Side-chain replacements in a minibinder against a DUF4296 protein

Target, a DUF4296 domain-containing protein from Catalimonadaceae (possibly one domain of it): MRNLVIYFLIICFTGFACNTPDELIQRPANLLSKKQMTSLLIDLHLAEAKMSYTNVRSADSLEMLYRNYEYAIFEEHGVTDSAYFRSYEYYLDHMEQMEEIYTAVVDSFSVMNSQEKAKDLEIANR

Starting binder, 80 residues: EILYFIKRYLDDIRFFLRLQKLIEKLQKKAEENGGNNILYPVVYFLKKDLIKIFLRFFLRRSRRFFRKFRRRSRKRRDKR

Predicted starting complex, target first:
């Protein structure tokens, strides 16, 4: 908790240095649903996790690999990258809805973990 | 006015603490399954996302606050 307060103060200082014009965050016409966002975030985090086990040394090669995964995930879900990023920006300004999305993401990973453990216990009980 | 702004920040902090607790629970479960669990790097990236969300929301709320403060100060000057 104390570390978050310290980061708060540091970021507040850097935010004062930026004088960019504010853009209104409107509801995009193709706003992805909370369920769609949840499904995309699950797949994107799994893709990131898979990349952490690669032996790719080049930052450029790693970025290309991630973009290929990202593109495939968007294609699989039938969404464009612009729709995803605009929807993400919208939910960043609507904290209650963003909480629902990330809670669902964490719950889904918790279920996946429990299923893996139950499978392991079945094998061990033989 | 200022008290209302502080209350909104406290609500934001409670929200992020709840998510942090959920992610820590998932981390503990992943550690119990051993070191080959793909969920361990997933937890790392979720924690990074939480920090990004918190910083982005804080900066946006601070920017809106200072925009209102600037308008109020300008209004007083014009009346003088």
């Amino acid at each position: 908790m104390r570390n978050l307060v310290i980061y708060f103060l540091i970021i507040c200082f850097t935010g004062f240095a930026c004088n960019t014009p504010d853009e209104l965050i409107q509801r995009p016409a193709n706003l992805l649903s909370k369920k769609q966002m949840t499904s995309l975030l699950i797949d994107l985090h799994l893709a990131e996790a898979k990349m952490s086990y690669t032996n790719v040394r080049s930052a450029d090669s790693l970025e290309m690999l991630y973009r290929n995964y990202e593109y495939a995930i968007f294609e699989e879900h039938g969404v464009t990258d612009s729709a995803y990023f605009r929807s993400y920006e919208y939910y960043l300004d609507h904290m209650e809805q963003m909480e629902e999305i990330y809670t669902a993401v964490v719950d889904s990973f918790s279920v996946m973990n429990s299923q893996e453990k139950a499978k392991d216990l079945e094998i061990a009980n033989r | 006015e200022i008290l209302y702004f502080i209350k909104r920040y406290l609500d934001d902090i409670r929200f992020f603490l709840r998510l942090q607790k959920l992610i820590e629970k998932l981390q503990k479960k992943a550690e119990e399954n051993g070191g080959n669990n793909i969920l361990y790097p997933v937890v790392y990236f979720l924690k990074k996302d939480l920090i990004k969300i918190f910083l982005r929301f804080f900066l946006r709320r601070s920017r809106r606050f200072f925009r209102k403060f600037r308008r109020r100060s300008r209004k007083r000057r014009d009346k003088r």

The site is largely helical, spanning target H45 to Y53 and Y88 to D120, with a loop near D22. The binder lays two helices against it. All structures and changes in binding here come from computer prediction, with nothing measured in a lab. Each round alters the current lead, initially the starting binder.

Q: What happens with I53->W, L59->M and R63->K, all in the binder's second helix?

A: Predicted affinity is lower, with no reliable placement on the target. Previously I53 rests against target Y102, R63 grazes target T20, and L59 has no stable partner. Tryptophan may be too bulky, but the replacements cannot be separated.

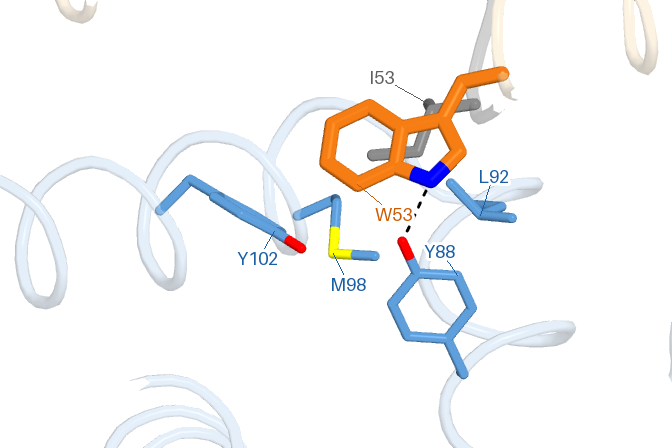
I53->W near target L92, M98 and Y102, with the old side chain gray, the new one orange and target residues blue. The close-ups each come from a single predicted structure, whose polar contacts are dashed; the text goes by what most predictions agree on, which may be fewer bonds.

Q: How do L26->A and E32->R in the first helix fare with D49->E in the second?

A: Predicted affinity is far lower, and the binding mode becomes uncertain. In the lead, L26 lies against target F109 and S110, E32 pairs with target K117, and D49 hydrogen-bonds to target H45 and Y102. Lost packing, reversed charge or a lengthened acid could each contribute.

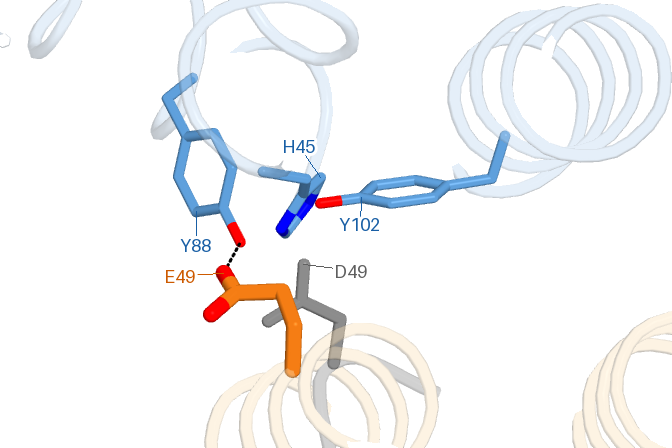
D49->E near target H45, Y88 and Y102.

Q: What about D49->A, F54->E and F66->I in the second helix?

A: Again, predicted affinity is much lower, with no dependable pose. Alanine cannot make D49's hydrogen bonds. Neither phenylalanine steadily touches the target, though replacing them could disturb the binder's fold.

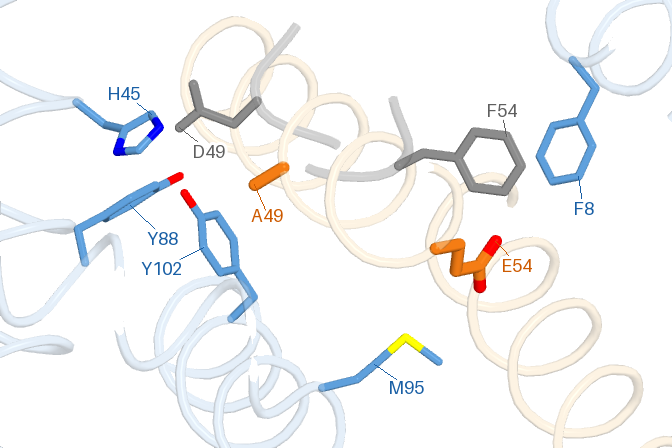
D49->A and F54->E overlaid on the earlier pose, near target H45, M95 and Y102.

Q: What does S73->L do, late in the second helix?

A: Predicted affinity is about unchanged. Neither side chain has a lasting target contact, which probably explains the indifference.

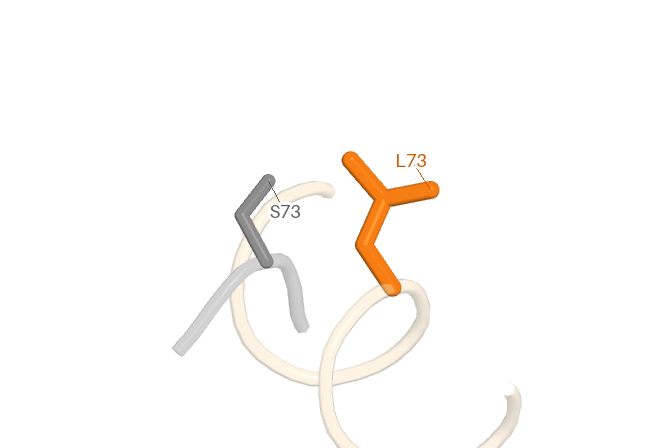
S73->L, with no target residue close enough to draw.

Q: What follows from D12->Y in the first helix plus L46->F and D49->Q in the second?

A: The variant has far lower predicted affinity and no trustworthy placement. Originally D12 brushes target M95, and L46 sits against target H45 and F109. Phenylalanine may crowd that spot, while glutamine removes the charge from the partner of target H45 and Y102.

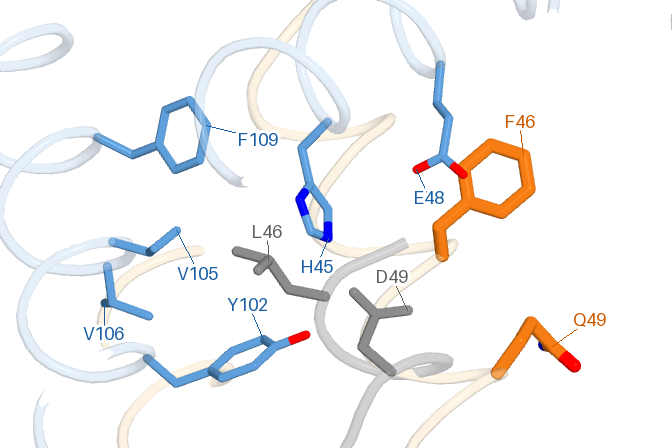
L46->F and D49->Q overlaid on the earlier pose, near target H45, Y102 and F109.

Q: What is the effect of R56->E in the second helix?

A: Predicted affinity is higher, making this the current lead. Position 56 gives up its salt bridge to target E89 but still touches target L92. Binder R60 gains contacts with L92 and the E89 backbone, and binder I53 reaches target M98. Removing one of two neighboring arginines may let the other settle better.

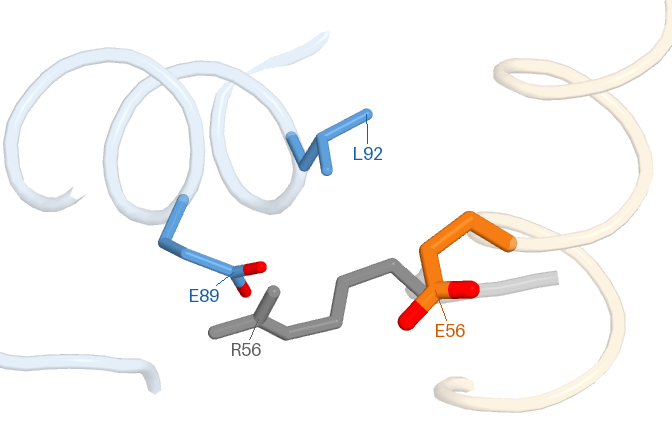
R56->E beside target E89 and L92.

Q: How does F45->A, in the second helix, compare?

A: Predicted affinity holds level, and the lead stays. Alanine touches target E48 as the ring does, and binder K48 gains a salt bridge to that glutamate. The ring appears dispensable.

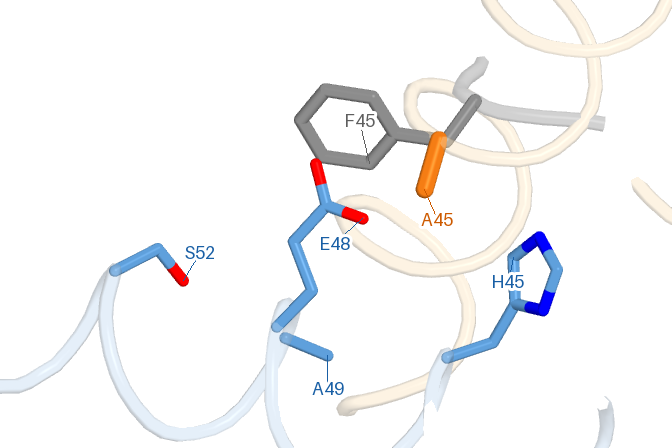
F45->A near target E48, A49 and S52.

Q: What comes of K29->E in the first helix?

A: It gives higher predicted affinity and is carried forward. Lysine only skims target S110 and N113, whereas E29 hydrogen-bonds to S110 and makes a backbone hydrogen bond with N113. An acceptor seems to suit the serine hydroxyl.

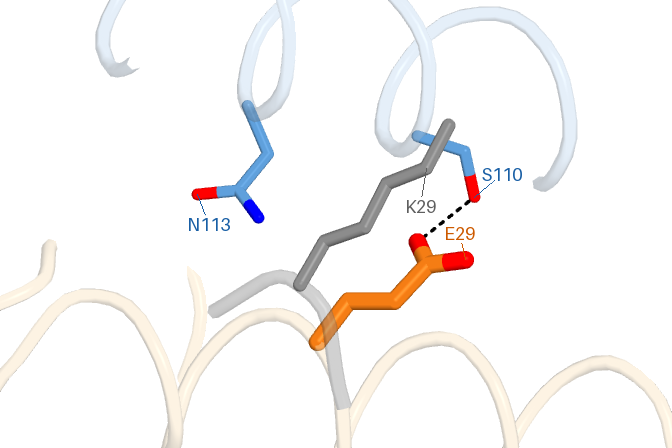
K29->E beside target S110 and N113.

Q: What if E29->K in the first helix accompanies L46->E and F57->L in the second?

A: Predicted affinity ends up far lower, with the pose unresolved. The previous replacement is undone, a charge replaces the leucine against target H45 and Y102, and a smaller side chain replaces the ring against target L92, M95 and M98. Burying glutamate could be costly, though it is not tested alone.

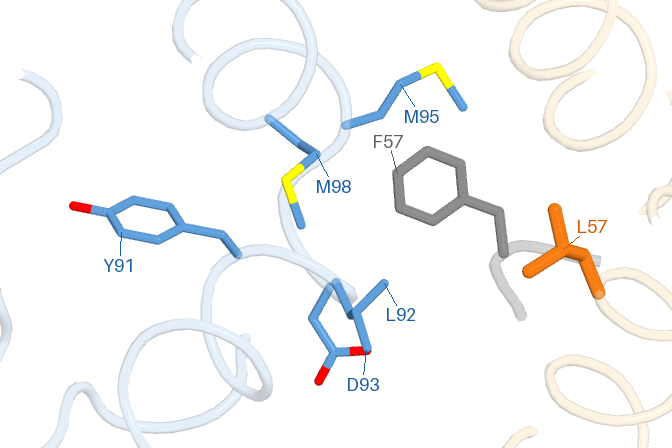
F57->L overlaid on the earlier pose, near target L92, M95 and M98.

Q: How do P41->L, D49->Q and F57->W in the second helix perform?

A: Together they give lower predicted affinity. L41 keeps target A49 and Y53 but loses S52. Q49 touches target H45 and Y102 without aspartate's hydrogen bonds. W57 keeps target M95 but loses L92 and M98. Any of these losses may matter.

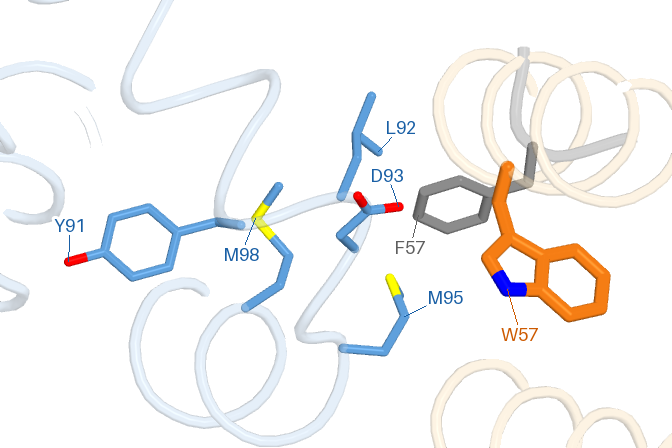
F57->W near target L92, M95 and M98.

Q: What does I38->L do, early in the second helix?

A: Predicted affinity stays about the same, so I38 remains. Both isomers rest on target A49 and Y53, and leucine also reaches K50. Either hydrophobic shape seems to fit.

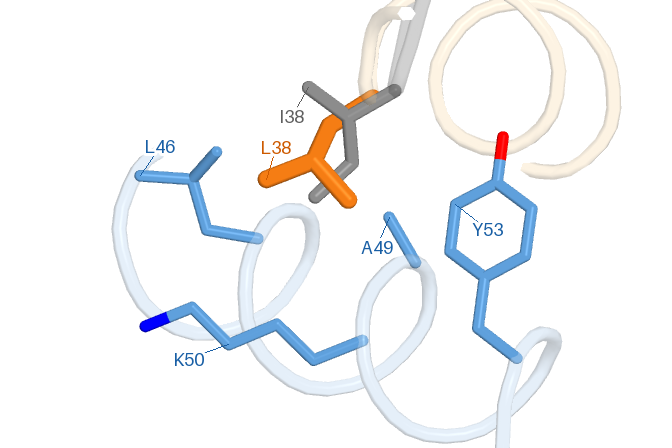
I38->L near target A49, K50 and Y53.

Q: What happens with R63->K alone, in the second helix?

A: There is no clear change in predicted affinity. Arginine has no stable partner in this lead, and lysine merely grazes target C18 and N19, so little seems at stake.

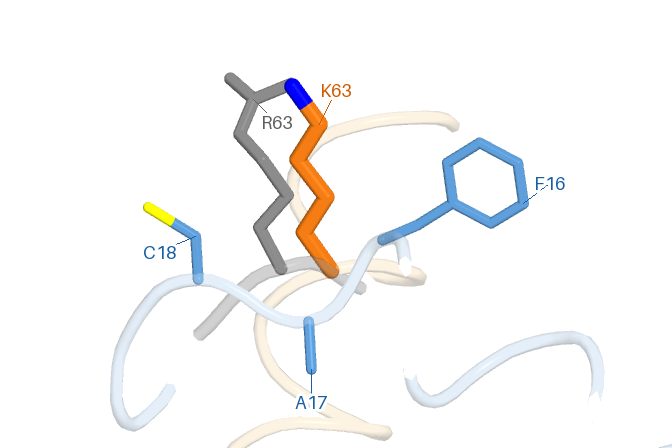
R63->K near target F16, A17 and C18.

Q: What is the result of V42->S in the second helix?

A: Predicted affinity is far lower. Valine nestles against target H45 and F109. Serine still touches F109 and hydrogen-bonds to the H45 backbone, but the binder shifts position. The new bond apparently cannot make up for valine's nonpolar bulk.

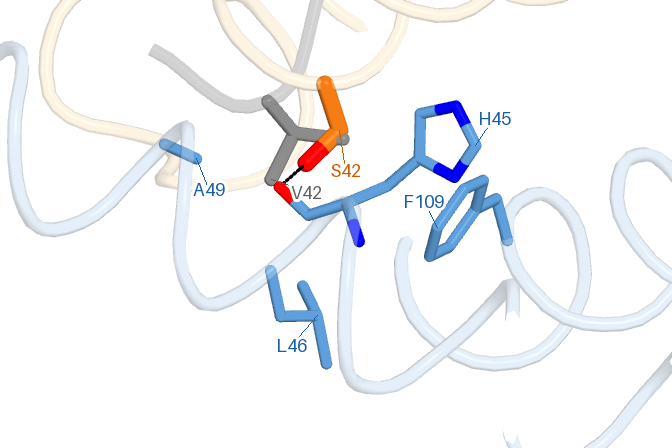
V42->S near target H45, L46, A49 and F109.

Q: How does A30->V in the first helix fare with F57->M and K68->R in the second?

A: Predicted affinity is higher, and all three join the current lead. Position 30 still brushes target N113, M57 keeps the ring's partners, target L92, M95 and M98, and R68 loses a faint touch on target D22. Binder R67 gains a hydrogen bond to the target T20 backbone, while binder I53 and E56 lose some packing. Flexible methionine may fit well, but the contacts single out no cause.

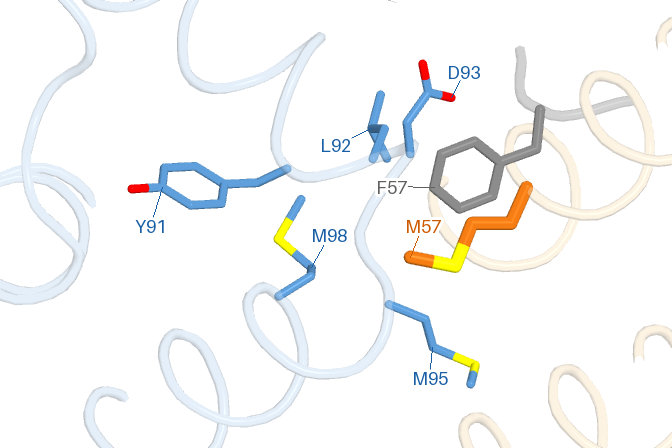
F57->M near target L92, M95 and M98.

Q: What about N37->P, R60->M and R63->K in the second helix?

A: Predicted affinity comes out lower. P37 retains the backbone hydrogen bond with target Y53. M60 still touches target L92 and D93 but forfeits salt bridges to E89 and D93, and K63 loses the hydrogen bond R63 now makes to target T20. Lost charge pairing is a plausible, unisolated cause.

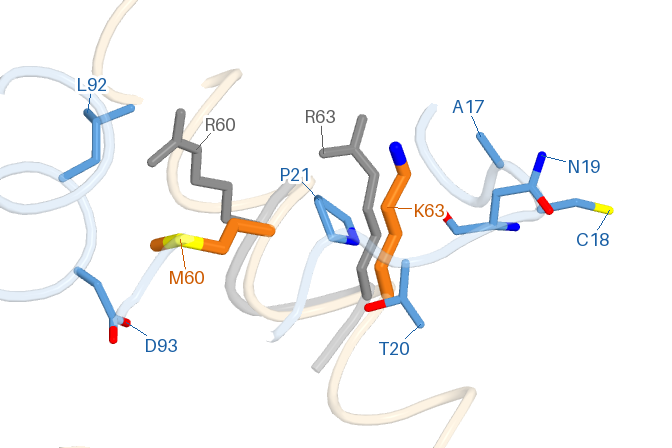
R60->M and R63->K near target T20, L92 and D93.

Q: What follows when N37->P comes with Y44->E and F66->K, also in the second helix?

A: Predicted affinity is roughly level, and the lead stands. Proline again keeps the backbone bond with target Y53, while positions 44 and 66 have no consistent target contact before or after. This suggests the previous decline owes more to position 60 or 63.

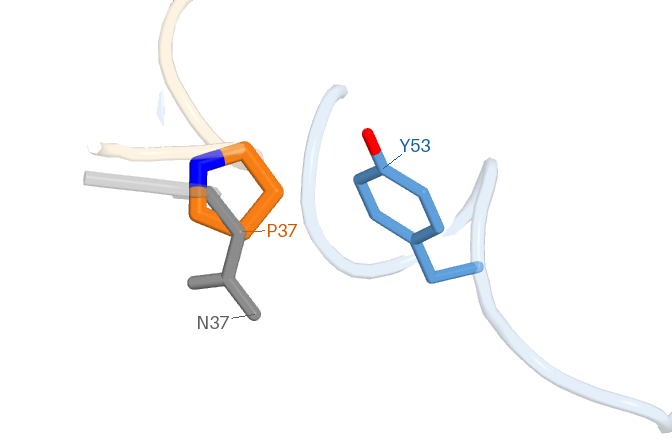
N37->P beside target Y53.

Q: How do L26->E and N33->G in the first helix do with F45->W in the second?

A: The combination has much lower predicted affinity. E26 hydrogen-bonds to target S110 but leaves V106 and F109, and binder E29 loses its own bond to S110. G33 drops asparagine's hydrogen bonds with target N113, while W45 still touches target E48. The first-helix losses look the likelier causes.

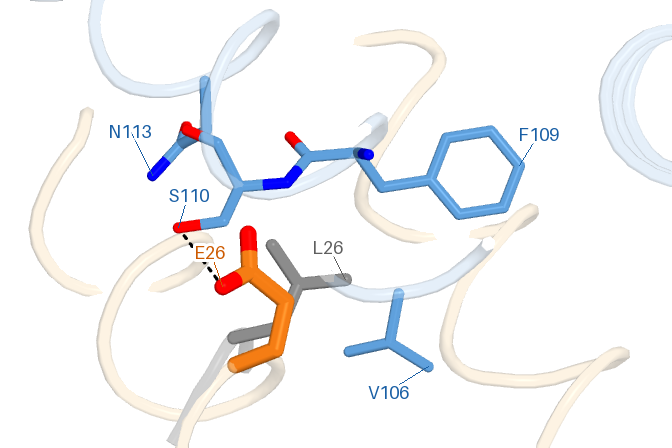
L26->E near target V106, F109, S110 and N113.

Q: What does L26->A do by itself in the first helix?

A: Predicted affinity is far lower. Leucine covers target V106, F109 and S110, whereas alanine only grazes V106 and S110. This patch seems to need a sizeable hydrophobic side chain, consistent with both earlier variants at position 26.

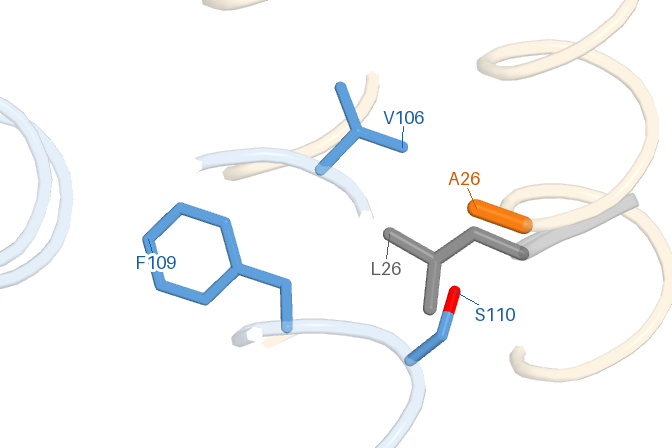
L26->A near target V106, F109 and S110.

The best design carries K29->E, A30->V, R56->E, F57->M and K68->R. Its modelled interface is confident, and its predicted affinity is far higher than the starting binder's.

Best design: EILYFIKRYLDDIRFFLRLQKLIEKLQKEVEENGGNNILYPVVYFLKKDLIKIFLEMFLRRSRRFFRRFRRRSRKRRDKR

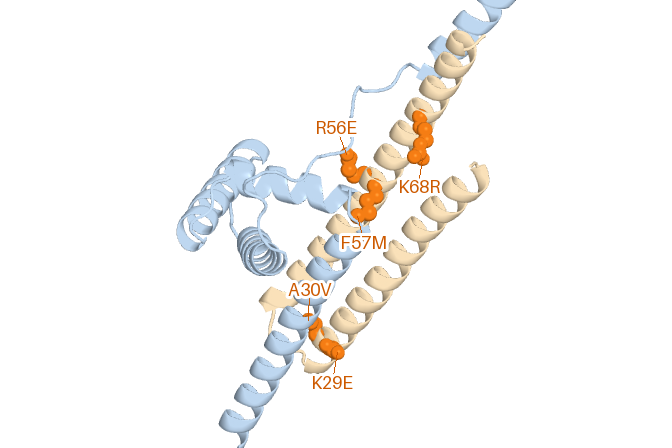
The final complex, target pale blue and binder pale orange, with side chains that differ from the start as orange spheres.

For this target, the predictions favor hydrophobic binder residues around target F109, most clearly L26 and V42, where alanine and serine respectively are very costly. Binder L46 and I53 cover target Y102, and M57 meets target L92, M95 and M98, although the evidence for these comes from combined replacements.

Among polar binder residues, the predictions favor glutamate over lysine at 29, facing target S110, and glutamate over arginine at 56. Less directly, they support keeping D49 for target H45 and Y102, N33 for target N113, and R60 for target E89 and D93. Binder positions 38, 45 and 73 tolerate the single replacements tried. The changes to avoid are those that shrink the central hydrophobic side chains or make them polar, and probably those that add tryptophan at 53 or 57 or replace D49.